# Side-chain swaps in a minibinder against an acyltransferase

The target is an acyltransferase from Tetragenococcus halophilus.

Target sequence: MYIGKTRNSKVEVKVTLHNNSLVFFNDGCTFNKSSTFIASEGKDIVVGRDVMFSSGCWLRNSDVHMIYDENKRRINESSDIIIGDHVWVGQNSYILKGSCIGSGSIIGLGSVVAKNIETNSSNAGNPVKKIKDHIFWDRQSSHFFVEKDTKKIKYM

Starting binder: MLKYYYPAKPKIEDGEVVYVIVGPPKPLPKKKVKDITIDEAVRILAKGKLSEKEEEEQRDYLAYLQAERGIKILDEFYKKYGRN

Modelled complex:
Amino acid sequence: MYIGKTRNSKVEVKVTLHNNSLVFFNDGCTFNKSSTFIASEGKDIVVGRDVMFSSGCWLRNSDVHMIYDENKRRINESSDIIIGDHVWVGQNSYILKGSCIGSGSIIGLGSVVAKNIETNSSNAGNPVKKIKDHIFWDRQSSHFFVEKDTKKIKYM
Amino acid sequence: MLKYYYPAKPKIEDGEVVYVIVGPPKPLPKKKVKDITIDEAVRILAKGKLSEKEEEEQRDYLAYLQAERGIKILDEFYKKYGRN
Repeated sequence: MYIGKTRNSKVEVKVTLHNNSLVFFNDGCTFNKSSTFIASEGKDIVVGRDVMFSSGCWLRNSDVHMIYDENKRRINESSDIIIGDHVWVGQNSYILKGSCIGSGSIIGLGSVVAKNIETNSSNAGNPVKKIKDHIFWDRQSSHFFVEKDTKKIKYM
Repeated sequence: MLKYYYPAKPKIEDGEVVYVIVGPPKPLPKKKVKDITIDEAVRILAKGKLSEKEEEEQRDYLAYLQAERGIKILDEFYKKYGRN
């Protein structure tokens, strides 16, 4: 596990690794309690800059058990999870193997992600579906909203 | 370039490697020290037989290897999907 510099005063995450796997967090990521990251089969979970993890996020890049087709070929190999920059991962979201999450996107509360997510999009549901394109989100609490600050919102 | 990281110690729980954060953030080493894999570095640390100085050095080296691997994967991702 690697965690870059964060604004959190304390970092509280559960990370479980198997088979020469990596969980990597670049600088500026923040963690609200109880998030779990599980990587297996030499596949990784790799997270860009300034990602916001809400409470109870669950990321897993493996199904753990093998699934075979009628020709006895394995069909459920582990696959990397990659999250870009400035992604908001909503509370109790599940991000599954092979998901690539574009920078600036939002994963809504309670979502199940098992596919690629476009940059600067808002997404929610089980299975996850795109709600809106061309969005920007800001870490600033709505308690401190000032109209002039909207000019400072930019991609990360 | 990553300048700081949280030191973490691997341990084995129920046949799984679990990481525990063991200190405040510290500077990332600027150079490669050993030519070993991440898995080899994890096994050395997980044995729990190193001195305090040796363990700190091994954790710093592990962090260098992990940063190198993670950055490479992100650079490939950005080429494919862009940063924004």

All structures and outcomes here are computed predictions, untested by experiment.

## A67F and G70I

In the binder's second helix, A67 rests against target Y2, while G70 grazes target L22, F24 and V46. Relative to the starting design, these swaps weaken the predicted interaction.

F67 reaches target F24 and I70 meets target L22 and F24, but binder Y4 and Y6 lose contacts. Added bulk may displace the binder, though neither swap is tested alone. The starting sequence remains the working design.

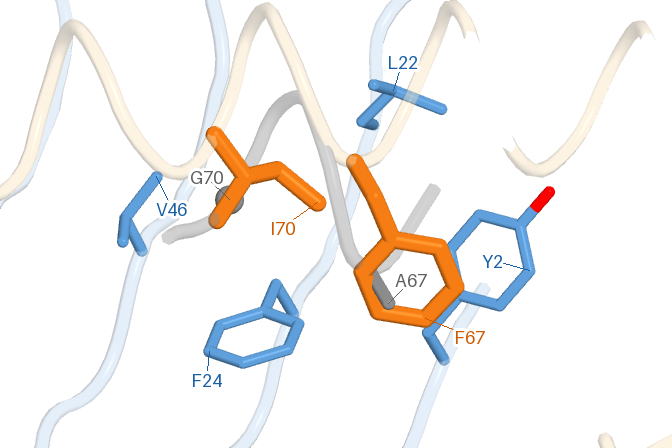
G70I and A67F beside target Y2, L22, F24 and V46, with old side chains gray, new ones orange and target residues blue. Each close-up shows one of several predicted models, with close polar atoms joined by dashes; a bond that most other predictions lack is treated as absent in the text.

## Y5F and R83L

Both binder positions lie in loops. Y5 touches target Y2, and R83 forms a salt bridge with target D85 near the like-charged R49. The pair tends to leave predicted binding alone and is set aside.

F5 keeps its contact, suggesting that the hydroxyl is dispensable. L83 meets target T119, and losing an attraction together with a repulsion may even out.

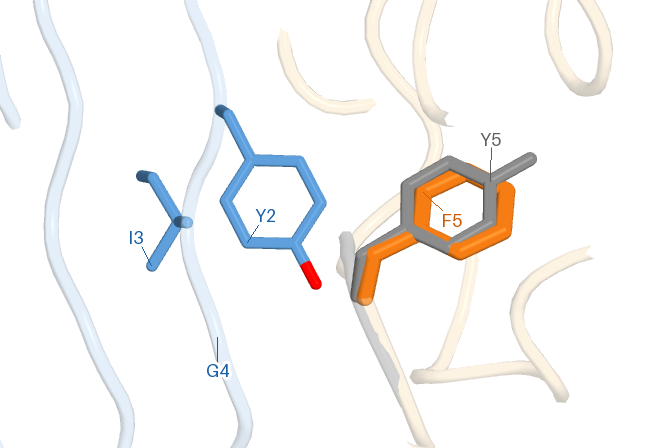
Y5F beside target Y2, I3 and G4.

## L28V and F77L

Binder loop residue L28 contacts target Y2, while F77 in the second helix covers target I82, G84 and C100. Predicted binding deteriorates sharply, and both swaps are discarded.

No reliable complex emerges, so contacts cannot explain the loss. The smaller side chains may leave hydrophobic space unfilled.

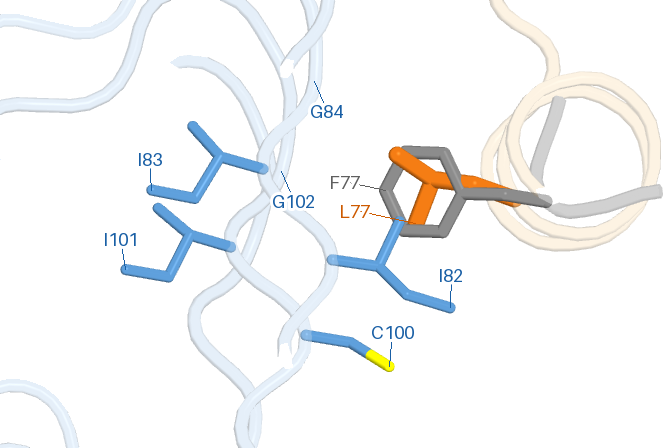
F77L with target I82, G84 and C100.

## Q66Y and R69F

On the second helix, Q66 nestles against target M1, Y2 and L22. Binder R69 touches target L22, hydrogen-bonds to the N20 backbone and pairs with D44. Replacing both produces far looser modelled binding, so the working design stands.

The binder shifts: Y66 meets target L22, F24 and V46 and hydrogen-bonds to D44, while F69 finds no lasting partner. Losing arginine's polar links plausibly contributes, as may the ring at 66.

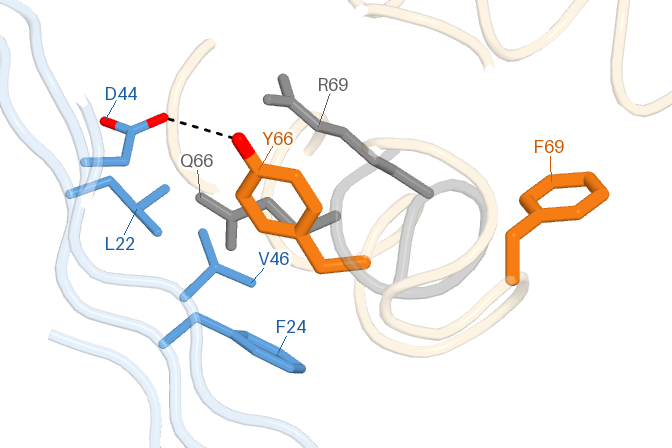
Q66Y and R69F near target L22, F24, D44 and V46, with the old binder overlaid on the new pose.

## A8V and A67F

A8, in the binder's first strand, only brushes target M1, and A67 lies against target Y2. What these swaps do to predicted binding is strengthen it, and both enter the working design.

V8 settles against target M1, and binder F67 and I71 both reach target F24. Binder Y6 gains a hydrogen bond to target T6. Better hydrophobic coverage is the likely reason, which casts suspicion on G70I in the earlier pairing.

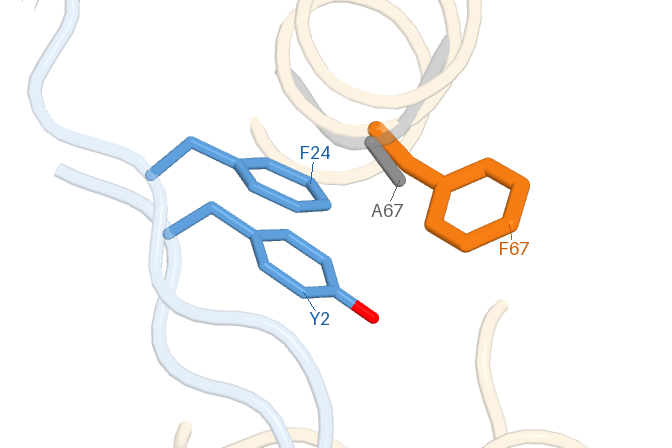
A67F beside target Y2 and F24.

## L28P and Q66M

Binder L28 and Q66 both touch target Y2, with Q66 also meeting target M1 and L22. Relative to the working design, the swaps make the predicted interaction weaker, and neither is kept.

M66 retains the same neighbours, but P28 loses contact and binder Y6 loses its bond to target T6. Either a reshaped loop or the missing glutamine amide could be responsible.

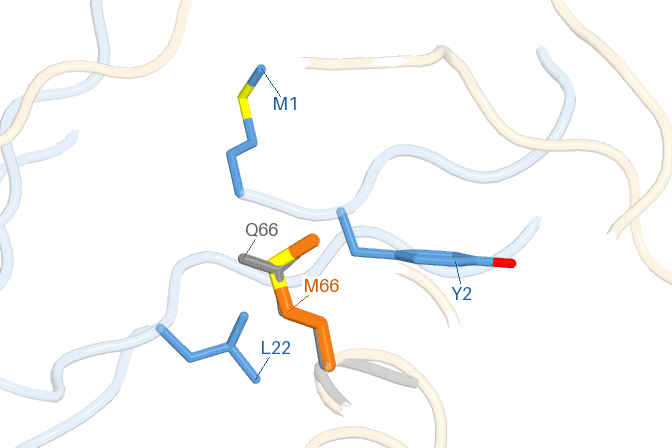
Q66M among target M1, Y2 and L22.

## D39Q and N84H

D39, in the binder's first helix, touches target N20 and bonds to it through the backbone. The binder's terminal N84 contacts target M156 and hydrogen-bonds to its backbone. This pair tends to improve predicted binding and is carried forward.

Q39 stays against target N20, while H84 skims target D85 and S103. Both hydrogen bonds disappear, so the contacts do not explain the gain.

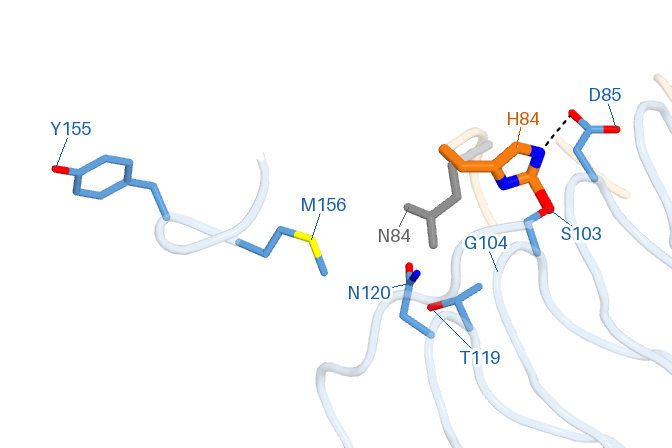
N84H near target D85, S103 and M156.

## Y19W and Q66M

Y19, in the binder's second strand, touches target M1 and L17 and hydrogen-bonds to the M1 backbone. Binder Q66 adjoins target M1, Y2 and L22. Computed binding deteriorates, and the pair is dropped.

M66 again keeps its neighbours. W19 gains a backbone bond with target V15, but the bond to target M1 goes, as does the pairing of binder V17 with target L17. The larger ring may disturb the strand, although Q66M could share the blame.

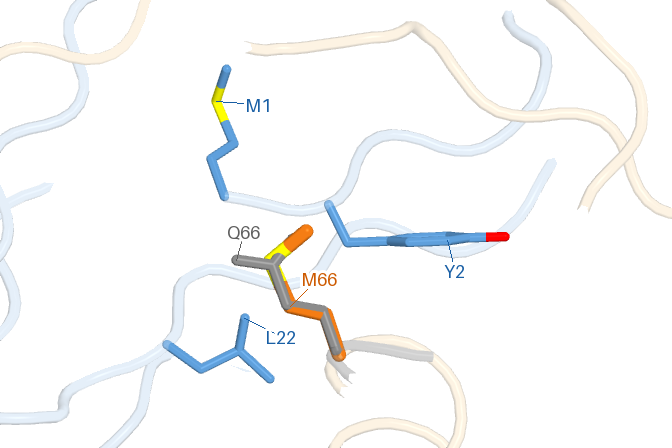
Q66M beside target M1, Y2 and L22.

## K3Y and V18S

Binder loop residue K3 forms a salt bridge with target D27 but sits near target R49. V18, in the second strand, grazes target V15. The swaps produce tighter predicted binding and join the working design.

Y3 only skirts target Y2, N26, D27 and R49, and S18 remains marginal. Relief of charge repulsion is conceivable, but the salt bridge also goes, leaving the cause unclear.

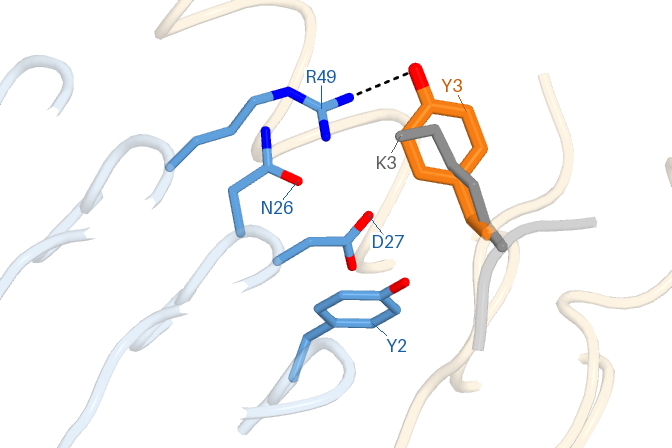
K3Y near target Y2, N26, D27 and R49.

## I73L and Y81W

Along the second helix, I73 contacts target D44, V46 and I82, while Y81 touches target C100 and hydrogen-bonds to N116. The swaps leave expected binding about as it is and are not adopted.

L73 loses target I82, and W81 leans on target N116 without the hydrogen bond. These positions appear to tolerate similar side chains.

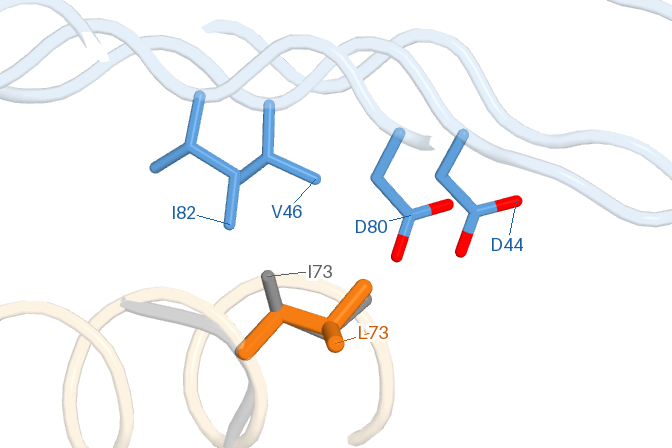
I73L beside target D44, V46 and I82.

## I21A and F67L

I21, in the binder's second strand, touches target V11, and F67 spans target Y2 and F24. Shrinking both makes the predicted interaction far weaker, so the working design is unchanged.

L67 keeps both partners, but A21 loses its hold, and binder Y6 loses contacts with target G4, K5 and T6. I21 may support that region, and leucine may substitute poorly among aromatic rings. The two effects are not separated.

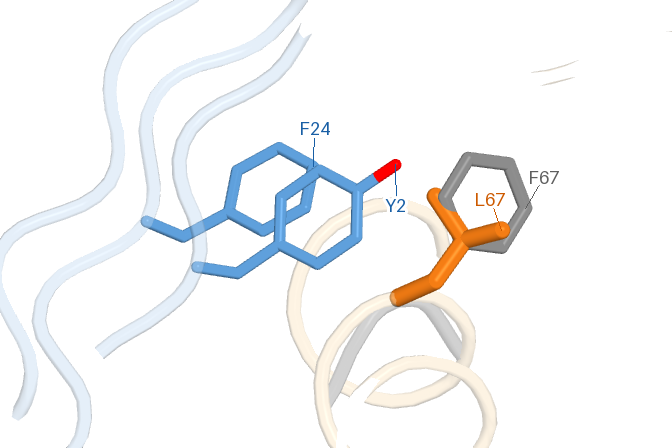
F67L beside target Y2 and F24.

## V8I and Q66L

Binder V8 now only brushes target M1, while Q66 still meets target M1, Y2 and L22. The pair tends to worsen modelled binding and is rejected.

I8 sits more snugly on target M1 and L66 keeps its partners, so contacts offer no explanation. Every design replacing Q66 so far fares worse, hinting that its polar amide matters.

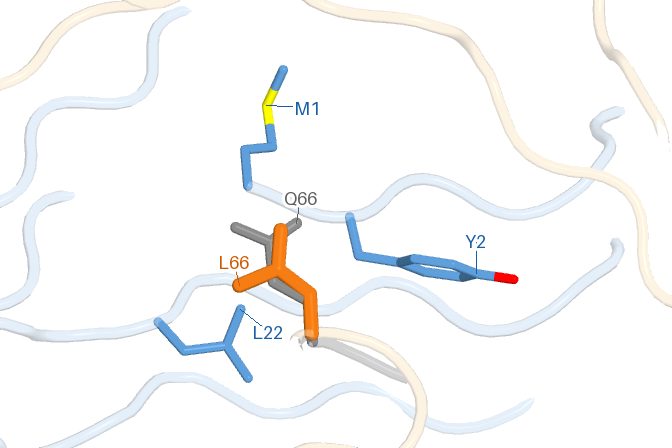
Q66L among target M1, Y2 and L22.

## Y3K and Y19F

Binder Y3 lies at the fringe of the interface, while Y19 contacts target M1 and L17 and bonds to the M1 backbone. Predicted binding holds roughly steady, and the working design keeps both tyrosines.

K3 restores the attraction to target D27 and the repulsion from R49. F19 loses the hydrogen bond but adds target V15. Unless the swaps offset each other, the earlier gain may owe little to Y3.

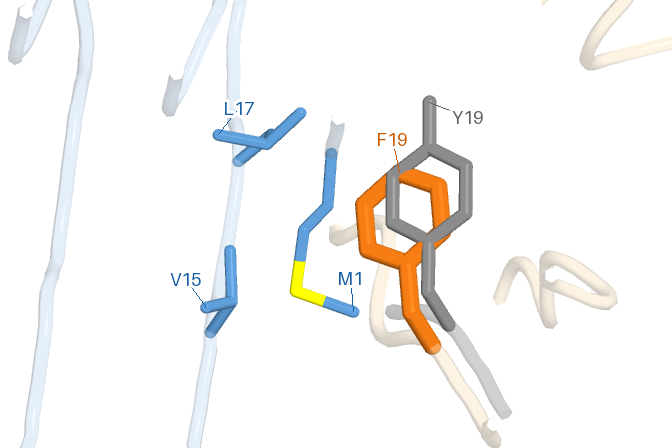
Y19F beside target M1, V15 and L17.

## F77M and Y78W

In the second helix, F77 covers target I82 and G84, and Y78 touches and hydrogen-bonds to target D85. The swaps produce roughly equivalent computed binding and are left out.

M77 reaches target I82 and C100, while W78 stays against D85 without the bond. Flexible methionine may fill this patch better than leucine, although F77L is tested only alongside L28V.

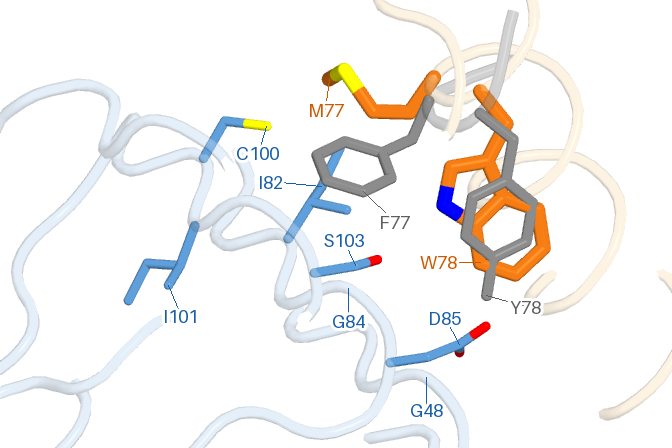
F77M and Y78W near target I82, G84, D85 and C100.

## V8I and F67W

Binder V8 lightly touches target M1, and F67 lies on target Y2 and F24. Enlarging both leaves predicted binding much as it is, and the working design stands.

Both new residues keep these contacts, suggesting that position 67 accepts a larger ring. The apparent tolerance of I8 also points toward Q66L as the earlier liability.

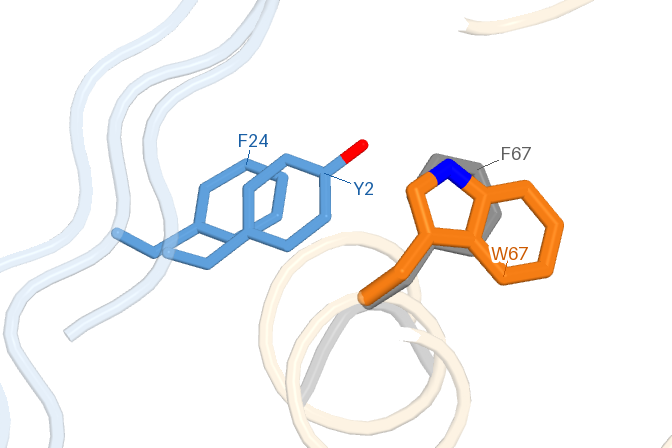
F67W beside target Y2 and F24.

## M1Q and Y6M

In the binder's opening loop, M1 grazes target R49. Binder Y6 lies along target I3 through T6 and V11, bonding to the I3 backbone and to T6. The swaps make the predicted interaction neither clearly stronger nor weaker, and are not kept.

Q1 has no stable partner. M6 touches only target I3 and T6 but preserves the backbone pairing, which may matter more than the ring.

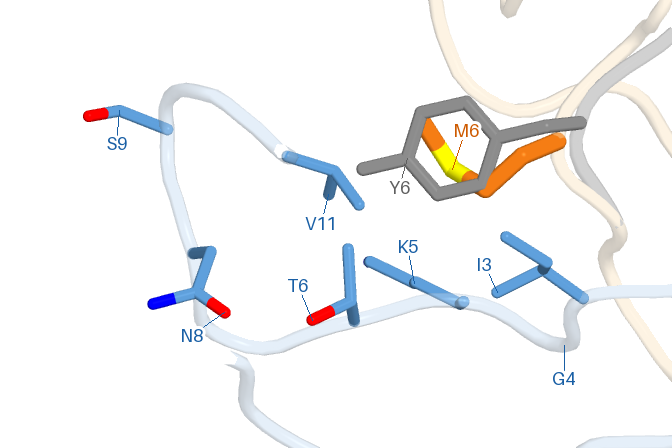
Y6M near target I3, G4, K5, T6 and V11.

## The resulting binder

The best design carries K3Y, A8V, V18S, D39Q, A67F and N84H. It is predicted to bind far better than the start, with a confidently modelled interface.

Final sequence: MLYYYYPVKPKIEDGEVSYVIVGPPKPLPKKKVKDITIQEAVRILAKGKLSEKEEEEQRDYLAYLQFERGIKILDEFYKKYGRH

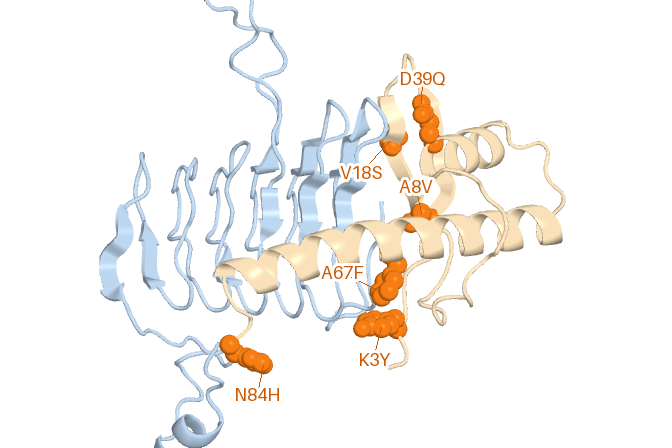
The final complex, with the target pale blue, the binder pale orange and changed side chains as orange spheres.

## What the target wants from a binder

The predictions favor backbone pairing beside a largely hydrophobic helix face. Binder Y4, Y6 and V17 pair with target K5, I3 and L17, supported by tyrosine or phenylalanine at 19 and isoleucine at 21. Position 8 suits a branched hydrophobic residue near target M1.

On the second helix, they favor an aromatic ring at 67 against target Y2 and F24, and nonpolar side chains at 71, 73, 74 and 77 across target F24, V46 and I82. Glutamine at 66 and arginine at 69, which pairs with target D44, are worth retaining. Binder positions 5, 6, 78, 81 and 83 tolerate the alternatives tried, while the gains involving 3, 18, 39 and 84 remain unexplained.

The predictions disfavor designs that add bulk at 70, put tryptophan at 19, replace Q66 or R69, trim I21 or L28, or place leucine at 67 or 77. Because all swaps come in pairs, each of these cautions is an inference.